# Mutating a nanobody against a MaoC family dehydratase

The target was a MaoC family dehydratase from an unclassified Chryseobacterium, with the sequence: MIIINNFNEYKSLEGQVLGYSAWHLIDQDQIDRFANATLDNQWIHTDQEKAEREGPFKSTIAHGYLTLSLIPYLWKQIADVRNVKMEINYGIENLKFGEAVLVNSAVKLKATVKSVIDLRGTIKVIVEAQLLIKDRTKPAYIGDVIFLYHFL

The starting nanobody had the sequence: QVQLQESGGGLVQAGGSLRLSCAASGRLFRYYPMGWFRQAPGKEREFVAAVSWDGGSTYYADSVKGRFTISRDNAKNTVFLQMNSLKPEDTAVYYCAGSLMPEIEVDEEEYVYWGKGTQVTVSS

Predicted complex (target, then binder):
């Protein structure tokens, strides 16, 4: 886990791969809890028997948005941004979903710092987020995550 | 990024000792686990030892446990492998490797930086 204490340290990482999260197992319990929280109880996510019998993957799959929503958790395993008065999840740009994440798959986040800009005291950081699936060559998604910081 | 260079290899008699060093460059070295791998002639590369980013945790292959000690000095950007009670079976090219994973990994696929290797030959 890399420690970033201020703007200058963050700026020095521009263009670099910061690292990866640990592998995270997405089990059916996590999928079912997300389905309930988001009111998205489609059978491809929640009905194991029907997904195995009739589904295109012969398995339930995680919601694309479940895999995306893990970014704050996985990001904290890669970078520890310190001396922050405020941090905002500002937006996501250019996100494309790819491979489906089957139940009991392990995923990990790859983070690359694309841009670090000081906007009159607000630090805008663009991180390319790529979610890798264990034993698969294509990612679950690639996109740009935008963080805003105010340093102390 | 990280560049790695091993040193300290050579020829030693069985029962002897060697200390390998791995000089690392780049600012990310001290945030990630480092490891040693080895490859004997005609064999696949195998895990030897790994150390956590702060030096607080270590992990060893069964074949070297109790004989080898991995350590790191983050002030000098250096990883060490102390090899005691060497056997002819320890003859191999030894590689220093760096991971970008937060935890110690044993699978070489999780290591993204590699040195060029240093030869260790243990004679009977």
């Amino acid at each position: 886990m890399i420690i970033i204490n201020n703007f200058n340290e963050y700026k020095s990482l521009e263009g670099q791969v910061l690292g990866y999260s640990a592998w995270h197992l997405i089990d059916q319990d996590q999928i079912d809890r997300f389905a309930n929280a988001t009111l998205d109880n489609q059978w491809i996510h929640t009905d194991q028997e029907k997904a195995e019998r009739e589904g295109p993957f012969k398995s339930t799959i995680a919601h694309g948005y479940l895999t995306l929503s893990l970014i704050p958790y996985l990001w904290k395993q890669i970078a520890d941004v310190r001396n922050v008065k405020m941090e905002i999840n500002y937006g996501i740009e250019n996100l494309k979903f790819g491979e489906a994440v089957l139940v009991n798959s392990a995923v990990k986040l790859k983070a690359t710092v694309k841009s670090v800009i000081d906007l009159r005291g607000t630090i805008k950081v663009i991180v390319e987020a790529q979610l890798l699936i264990k034993d698969r060559t294509k990612p679950a998604y690639i996109g740009d995550v935008i963080f805003l910081y105010h340093f102390l | 990024q990280v560049q790695l260079q091993e040193s300290g290899g050579g020829l030693v008699q069985a029962g002897g000792s060697l200390r390998l060093s791995c000089a690392a460059s780049g600012r990310l070295f001290r945030y990630y686990p480092m490891g040693w791998f080895r490859q004997a002639p005609g064999k696949e590369r195998e895990f030897v030892a790994a150390v956590s980013w702060d030096g607080g945790s270590t992990y060893y292959a069964d074949s070297v446990k109790g004989r080898f000690t991995i350590s790191r000095d983050n002030a000098k950007n250096t990883v060490f492998l102390q090899m005691n009670s060497l056997k002819p079976e320890d003859t191999a090219v030894y590689y220093c490797a760096g991971s970008l994973m937060p935890e110690i990994e044993v699978d070489e696929e999780e290591y993204v930086y590699w040195g060029k290797g240093t030869q260790v030959t243990v004679s009977s």

All structures and binding outcomes were computed, and none was checked by experiment. Residues are numbered sequentially along each chain, not by an antibody scheme.

The site had two parts. Near the target's N-terminus, the binder's CDR1 placed Tyr31 against Met1, Ile2 and Ile3, with a main-chain hydrogen bond to Met1. Binder Leu28 touched target Ile2, while binder Arg27 and Tyr32 hydrogen-bonded to target Ser12 and the Leu18 backbone, respectively. In CDR3, Leu100, Met101 and Pro102 lay along target residues Gly19 to Ala22, and Glu110 formed a hydrogen bond with target Trp23 and a salt bridge with target Lys108.

Each trial mutated the best binder so far, called the template.

Trial 1. Judged against the template, Leu100→Ile diminished predicted binding. Leucine had rested on target Gly19 and Tyr20, its backbone hydrogen-bonded to that of Tyr20. The variant could not be placed reliably, but branching next to the backbone may suit this close approach to a strand poorly.

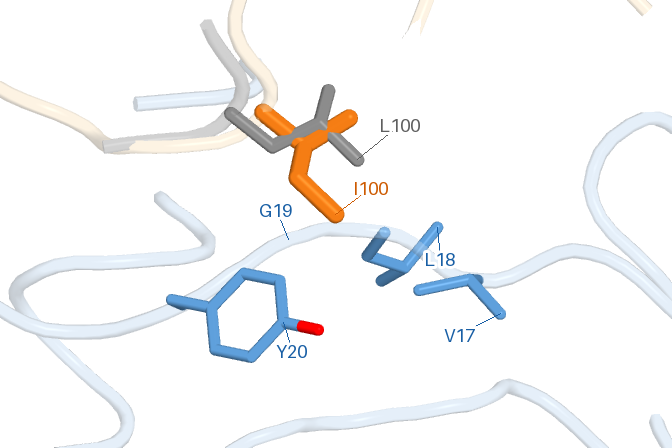
Leu100→Ile, with the old side chain gray, the new one orange and target residues Val17 to Tyr20 blue. These views use one predicted model apiece and draw its polar contacts as dashes; the text counts only contacts that most of the models share.

Trial 2. The effect of Met101→Gln was to reduce modelled binding. Methionine had lain against target Tyr20, Ala22 and Lys108. Glutamine offers similar length with a polar amide tip, but no dependable pose showed how it met that surface.

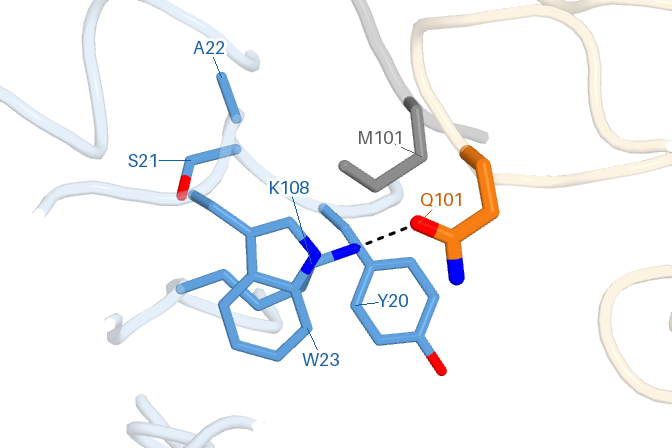
Met101→Gln beside target Tyr20, Ala22 and Lys108.

Trial 3. The Arg27→Gln/Tyr32→Pro/Leu100→Phe variant was expected to bind less tightly than the template. It altered the hydrogen-bond partners of target Ser12 and Leu18, the latter to a proline that cannot donate such a bond, and put a ring in place of the leucine over Gly19. Its pose was uncertain, and no single mutation could be blamed.

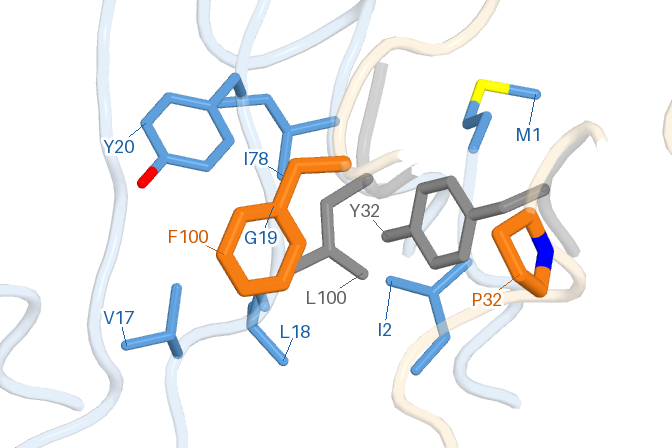
Leu100→Phe and Tyr32→Pro, overlaid on the template's pose, near target Ile2 and Val17 to Tyr20.

Trial 4. For Leu28→Ile/Tyr31→Phe/Met101→Ser, the computed verdict was a loss. The first two were conservative changes beside target Ile2, whereas serine removed most of the side chain that had reached Tyr20, Ala22 and Lys108. No trustworthy complex emerged, and the three effects could not be separated.

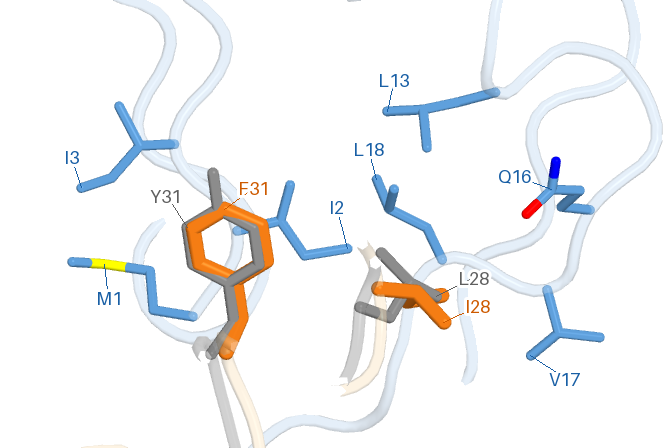
Tyr31→Phe and Leu28→Ile near target Met1, Ile2, Ile3 and Leu13.

Trial 5. With Pro102→Asn, the nanobody was predicted to bind less readily. Proline had sat against target Ser21 and Ala22, and the variant had no well-defined placement. The ring may have supplied both a compact contact and a restraint on CDR3.

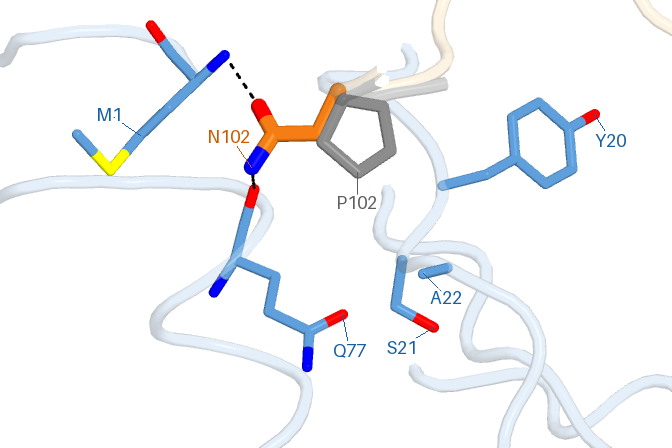
Pro102→Asn near target Ser21, Ala22 and Gln77.

Trial 6. Relative to the template, Leu28→Asp/Met101→Thr conferred essentially no change in predicted binding. Polar residues replaced two hydrophobic ones that had touched target Ile2 and the Tyr20 patch, and the pose was unresolved. The contacts did not explain this tolerance, which cautions against calling either residue indispensable. The template was kept.

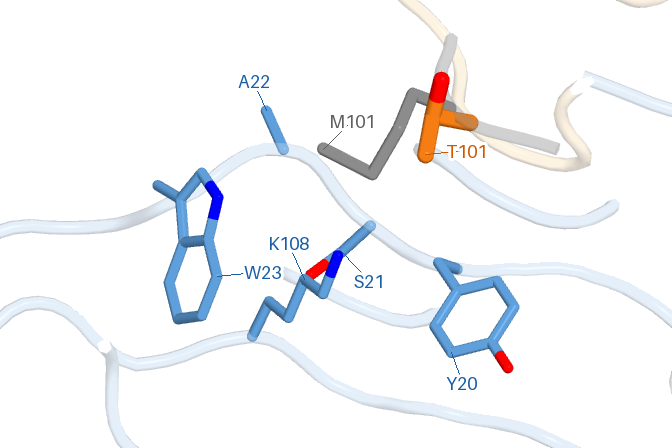
Met101→Thr beside target Tyr20, Ala22 and Lys108.

Trial 7. Together, Tyr31→Val/Tyr32→Phe/Leu100→Pro reduced modelled binding. They removed the ring lying on target Met1 to Ile3, the hydroxyl available to Leu18, and a backbone NH opposite Tyr20. Any of these might have mattered, but the variant gave no reliable structure.

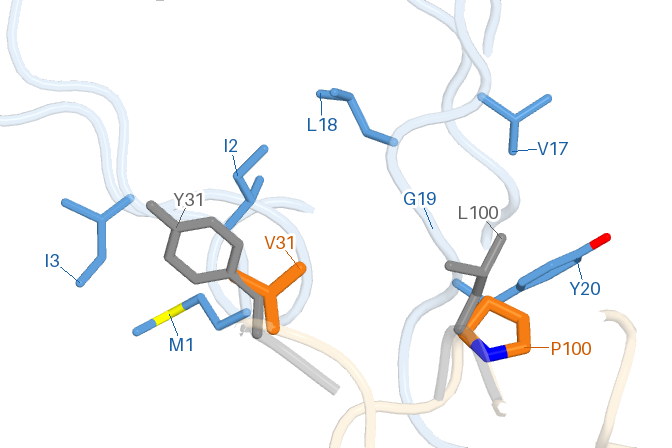
Leu100→Pro and Tyr31→Val, overlaid on the template's pose, with target Met1 to Ile3 and Val17 to Tyr20.

Trial 8. The Val112→Asp variant was expected to bind more tightly than the template. This CDR3 valine had made no lasting contact, whereas aspartate hydrogen-bonded to target Tyr20. A carboxylate is a good acceptor for a tyrosine hydroxyl, so the gain plausibly came from adding a polar bond to a residue already held by packing. This variant became the template.

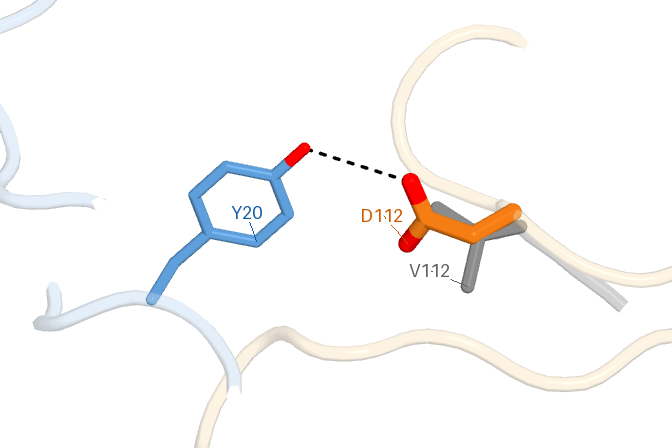
Val112→Asp beside target Tyr20.

Trial 9. For Ser99→Thr, the computed verdict was neutral. Neither residue engaged the target consistently from this CDR3 position, so the added methyl group presumably had little to act on. The mutation was not retained.

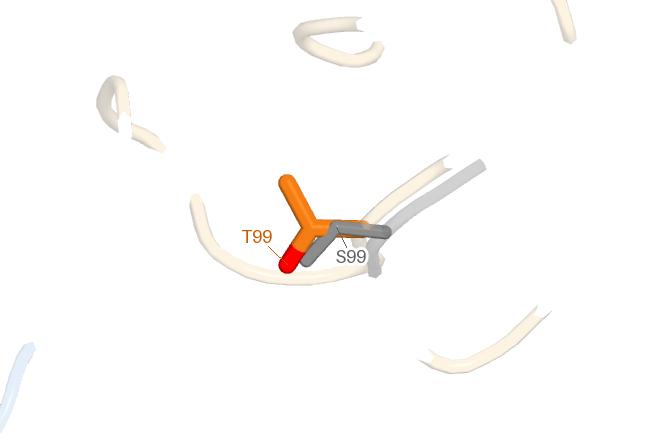
Ser99→Thr, with no target residue near enough to be drawn.

Trial 10. With Tyr31→Gly, the nanobody was predicted to bind far less readily, and its position became uncertain. Glycine deleted the side chain that had covered target Met1, Ile2 and Ile3. Its flexibility may also have loosened the backbone that bonded to Met1.

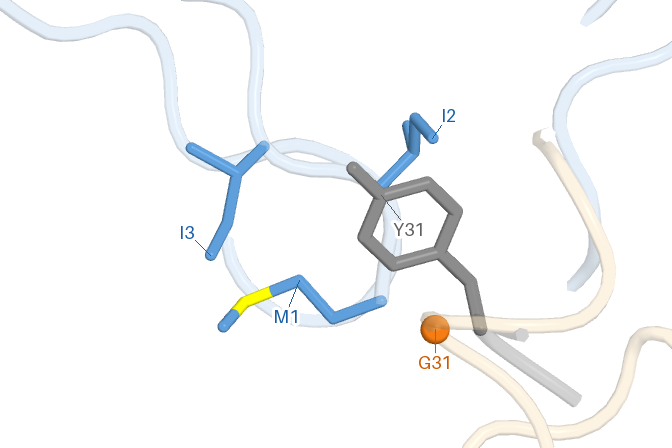
Tyr31→Gly beside target Met1, Ile2 and Ile3.

Trial 11. Compared with the template, Leu100→Trp greatly diminished predicted binding. No convincing pose was found. The rigid indole was probably too bulky to replace leucine over target Gly19 while preserving the main-chain bond to Tyr20.

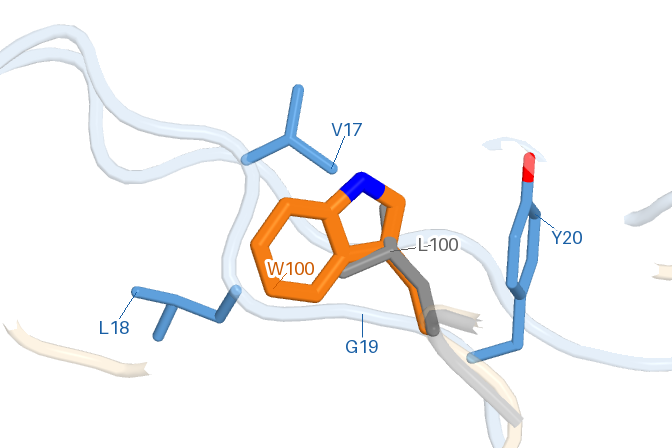
Leu100→Trp, overlaid on the template's pose, with target Val17 to Tyr20.

Trial 12. The effect of Leu100→Met/Val106→Thr was to boost modelled binding. Methionine kept leucine's contacts with target Gly19 and Tyr20, including the backbone bond, and also reached Val17. Elsewhere, binder Tyr31 gained a hydrogen bond to the backbone of target Ile3, and binder Trp53 settled against that residue. Position 106 made no stable contact before or after. A flexible, unbranched chain at 100 was thus the likelier cause, although it was never tested alone. Both mutations were carried forward.

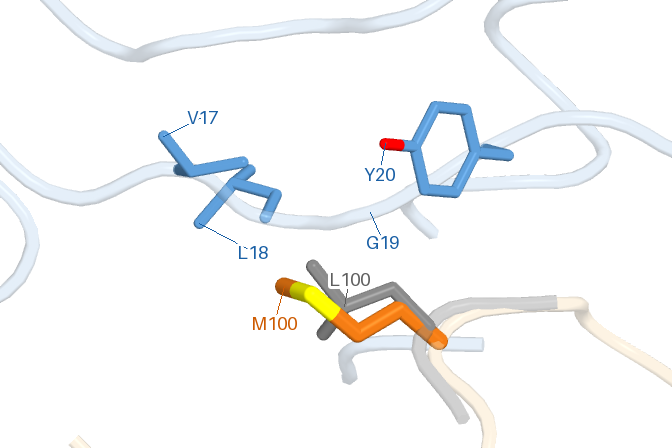
Leu100→Met beside target Val17 to Tyr20.

Trial 13. The Tyr31→Phe/Trp53→Ser/Glu103→Asp variant was expected to bind more tightly than the template. Phenylalanine preserved the packing on target Met1 to Ile3 and the main-chain bond to Met1, but lost the hydrogen bond to Ile3. Ser53 in CDR2 gave up tryptophan's contact with Ile3, and neither acid at 103 held on to the target. These lost contacts did not explain the gain, though they suggested that the tyrosine hydroxyl was dispensable. All three mutations entered the template.

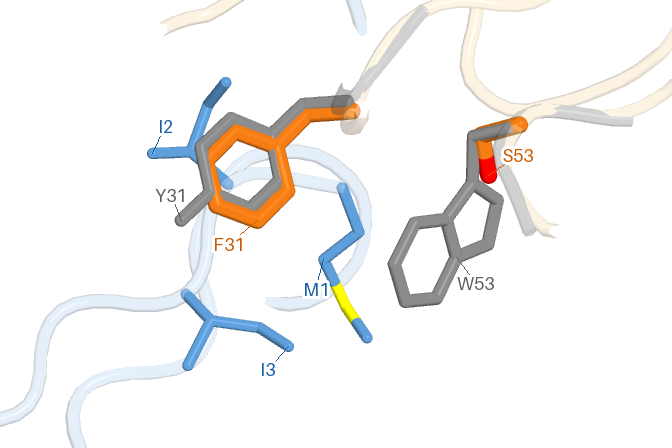
Tyr31→Phe and Trp53→Ser near target Met1, Ile2 and Ile3.

Trial 14. For Pro102→Ala, the computed verdict was a loss. Alanine still touched target Ser21, exchanged Ala22 for Gln77 and added a main-chain bond to Tyr20, while binder Asp103 took up contact with Ala22. New contacts therefore did not ensure improvement, perhaps because proline's rigidity was worth more.

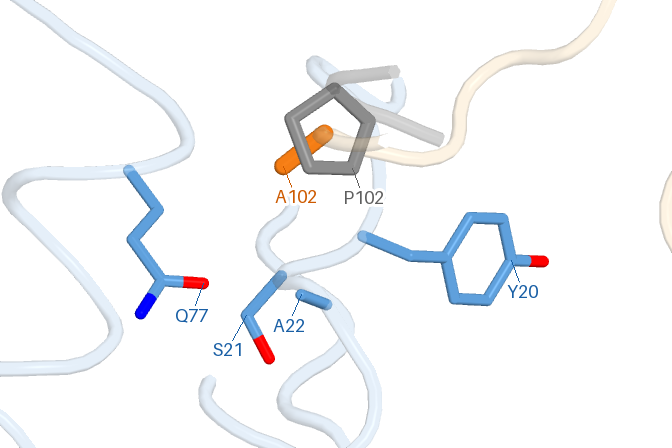
Pro102→Ala with target Tyr20, Ser21, Ala22 and Gln77.

Trial 15. With Pro102→Thr, the nanobody was predicted to bind far less readily and could not be positioned with confidence. Like asparagine and alanine, threonine lacks the restraining ring, and its branched side chain may also have fitted poorly against target Ser21 and Ala22.

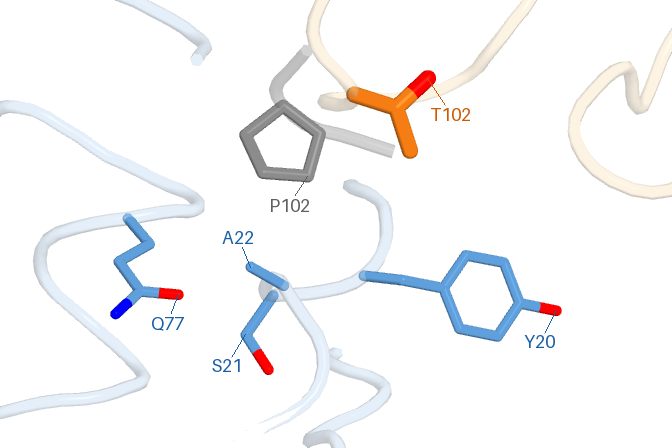
Pro102→Thr with target Tyr20, Ser21, Ala22 and Gln77.

Trial 16. Judged against the template, Leu28→Glu/Phe31→Trp diminished predicted binding. Leucine had by now been touching target Ile2 and Leu13, and glutamate held neither. Tryptophan kept the backbone bond to target Met1 but packed only against Ile2 and Ile3. Binder Arg27 also left target Ser12 for the backbone of Val17. The charge, the larger ring or both may have shifted CDR1 on this hydrophobic patch.

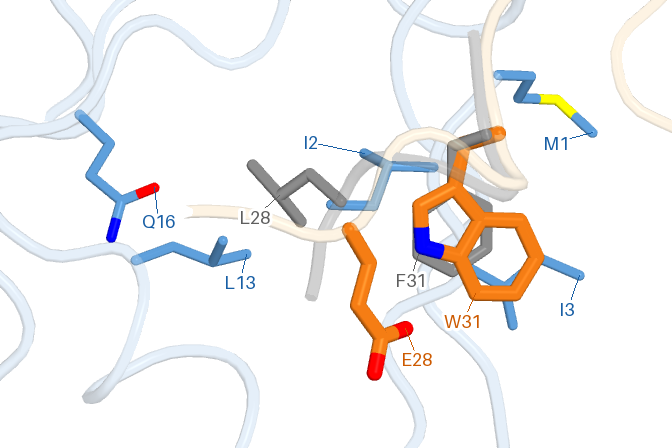
Phe31→Trp and Leu28→Glu near target Met1, Ile2, Ile3 and Leu13.

The best design was that of trial 13, which carried Tyr31→Phe/Trp53→Ser/Leu100→Met/Glu103→Asp/Val106→Thr/Val112→Asp. Its predicted binding was far better than that of the starting nanobody, and its interface was modelled with moderate confidence.

Its sequence was: QVQLQESGGGLVQAGGSLRLSCAASGRLFRFYPMGWFRQAPGKEREFVAAVSSDGGSTYYADSVKGRFTISRDNAKNTVFLQMNSLKPEDTAVYYCAGSMMPDIETDEEEYDYWGKGTQVTVSS

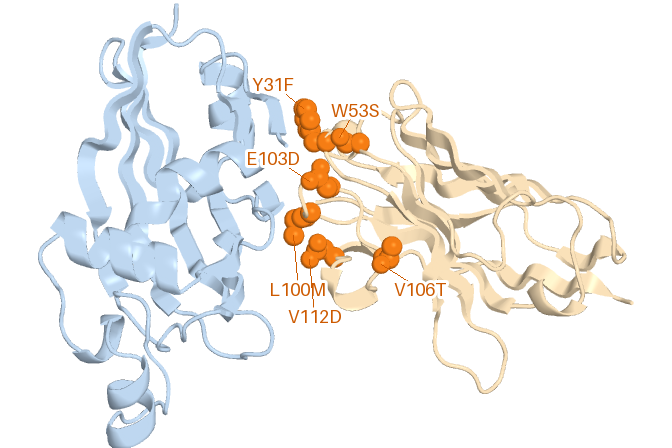
The final complex, with the target pale blue, the binder pale orange and side chains that differ from the start as orange spheres.

The predictions favored a binder that covered both parts of the site with nonpolar side chains and made main-chain bonds to target Met1 and Tyr20. In CDR1, this meant a six-membered aromatic ring at 31 over target Met1 to Ile3, supported by Leu28 and by hydrogen bonds from Arg27 and Tyr32. In CDR3, it meant a slender hydrophobic chain such as methionine at 100 and proline at 102, with Met101 against target Tyr20 and Glu110 paired with target Lys108. Aspartate at 112 was also favored, although its bond to Tyr20 was not among the final model's steady contacts.

The changes to avoid were glycine at 31, isoleucine or tryptophan at 100, and every tested replacement of Pro102. Polar residues at 28 and 101 brought no predicted gain, although one such pair was tolerated.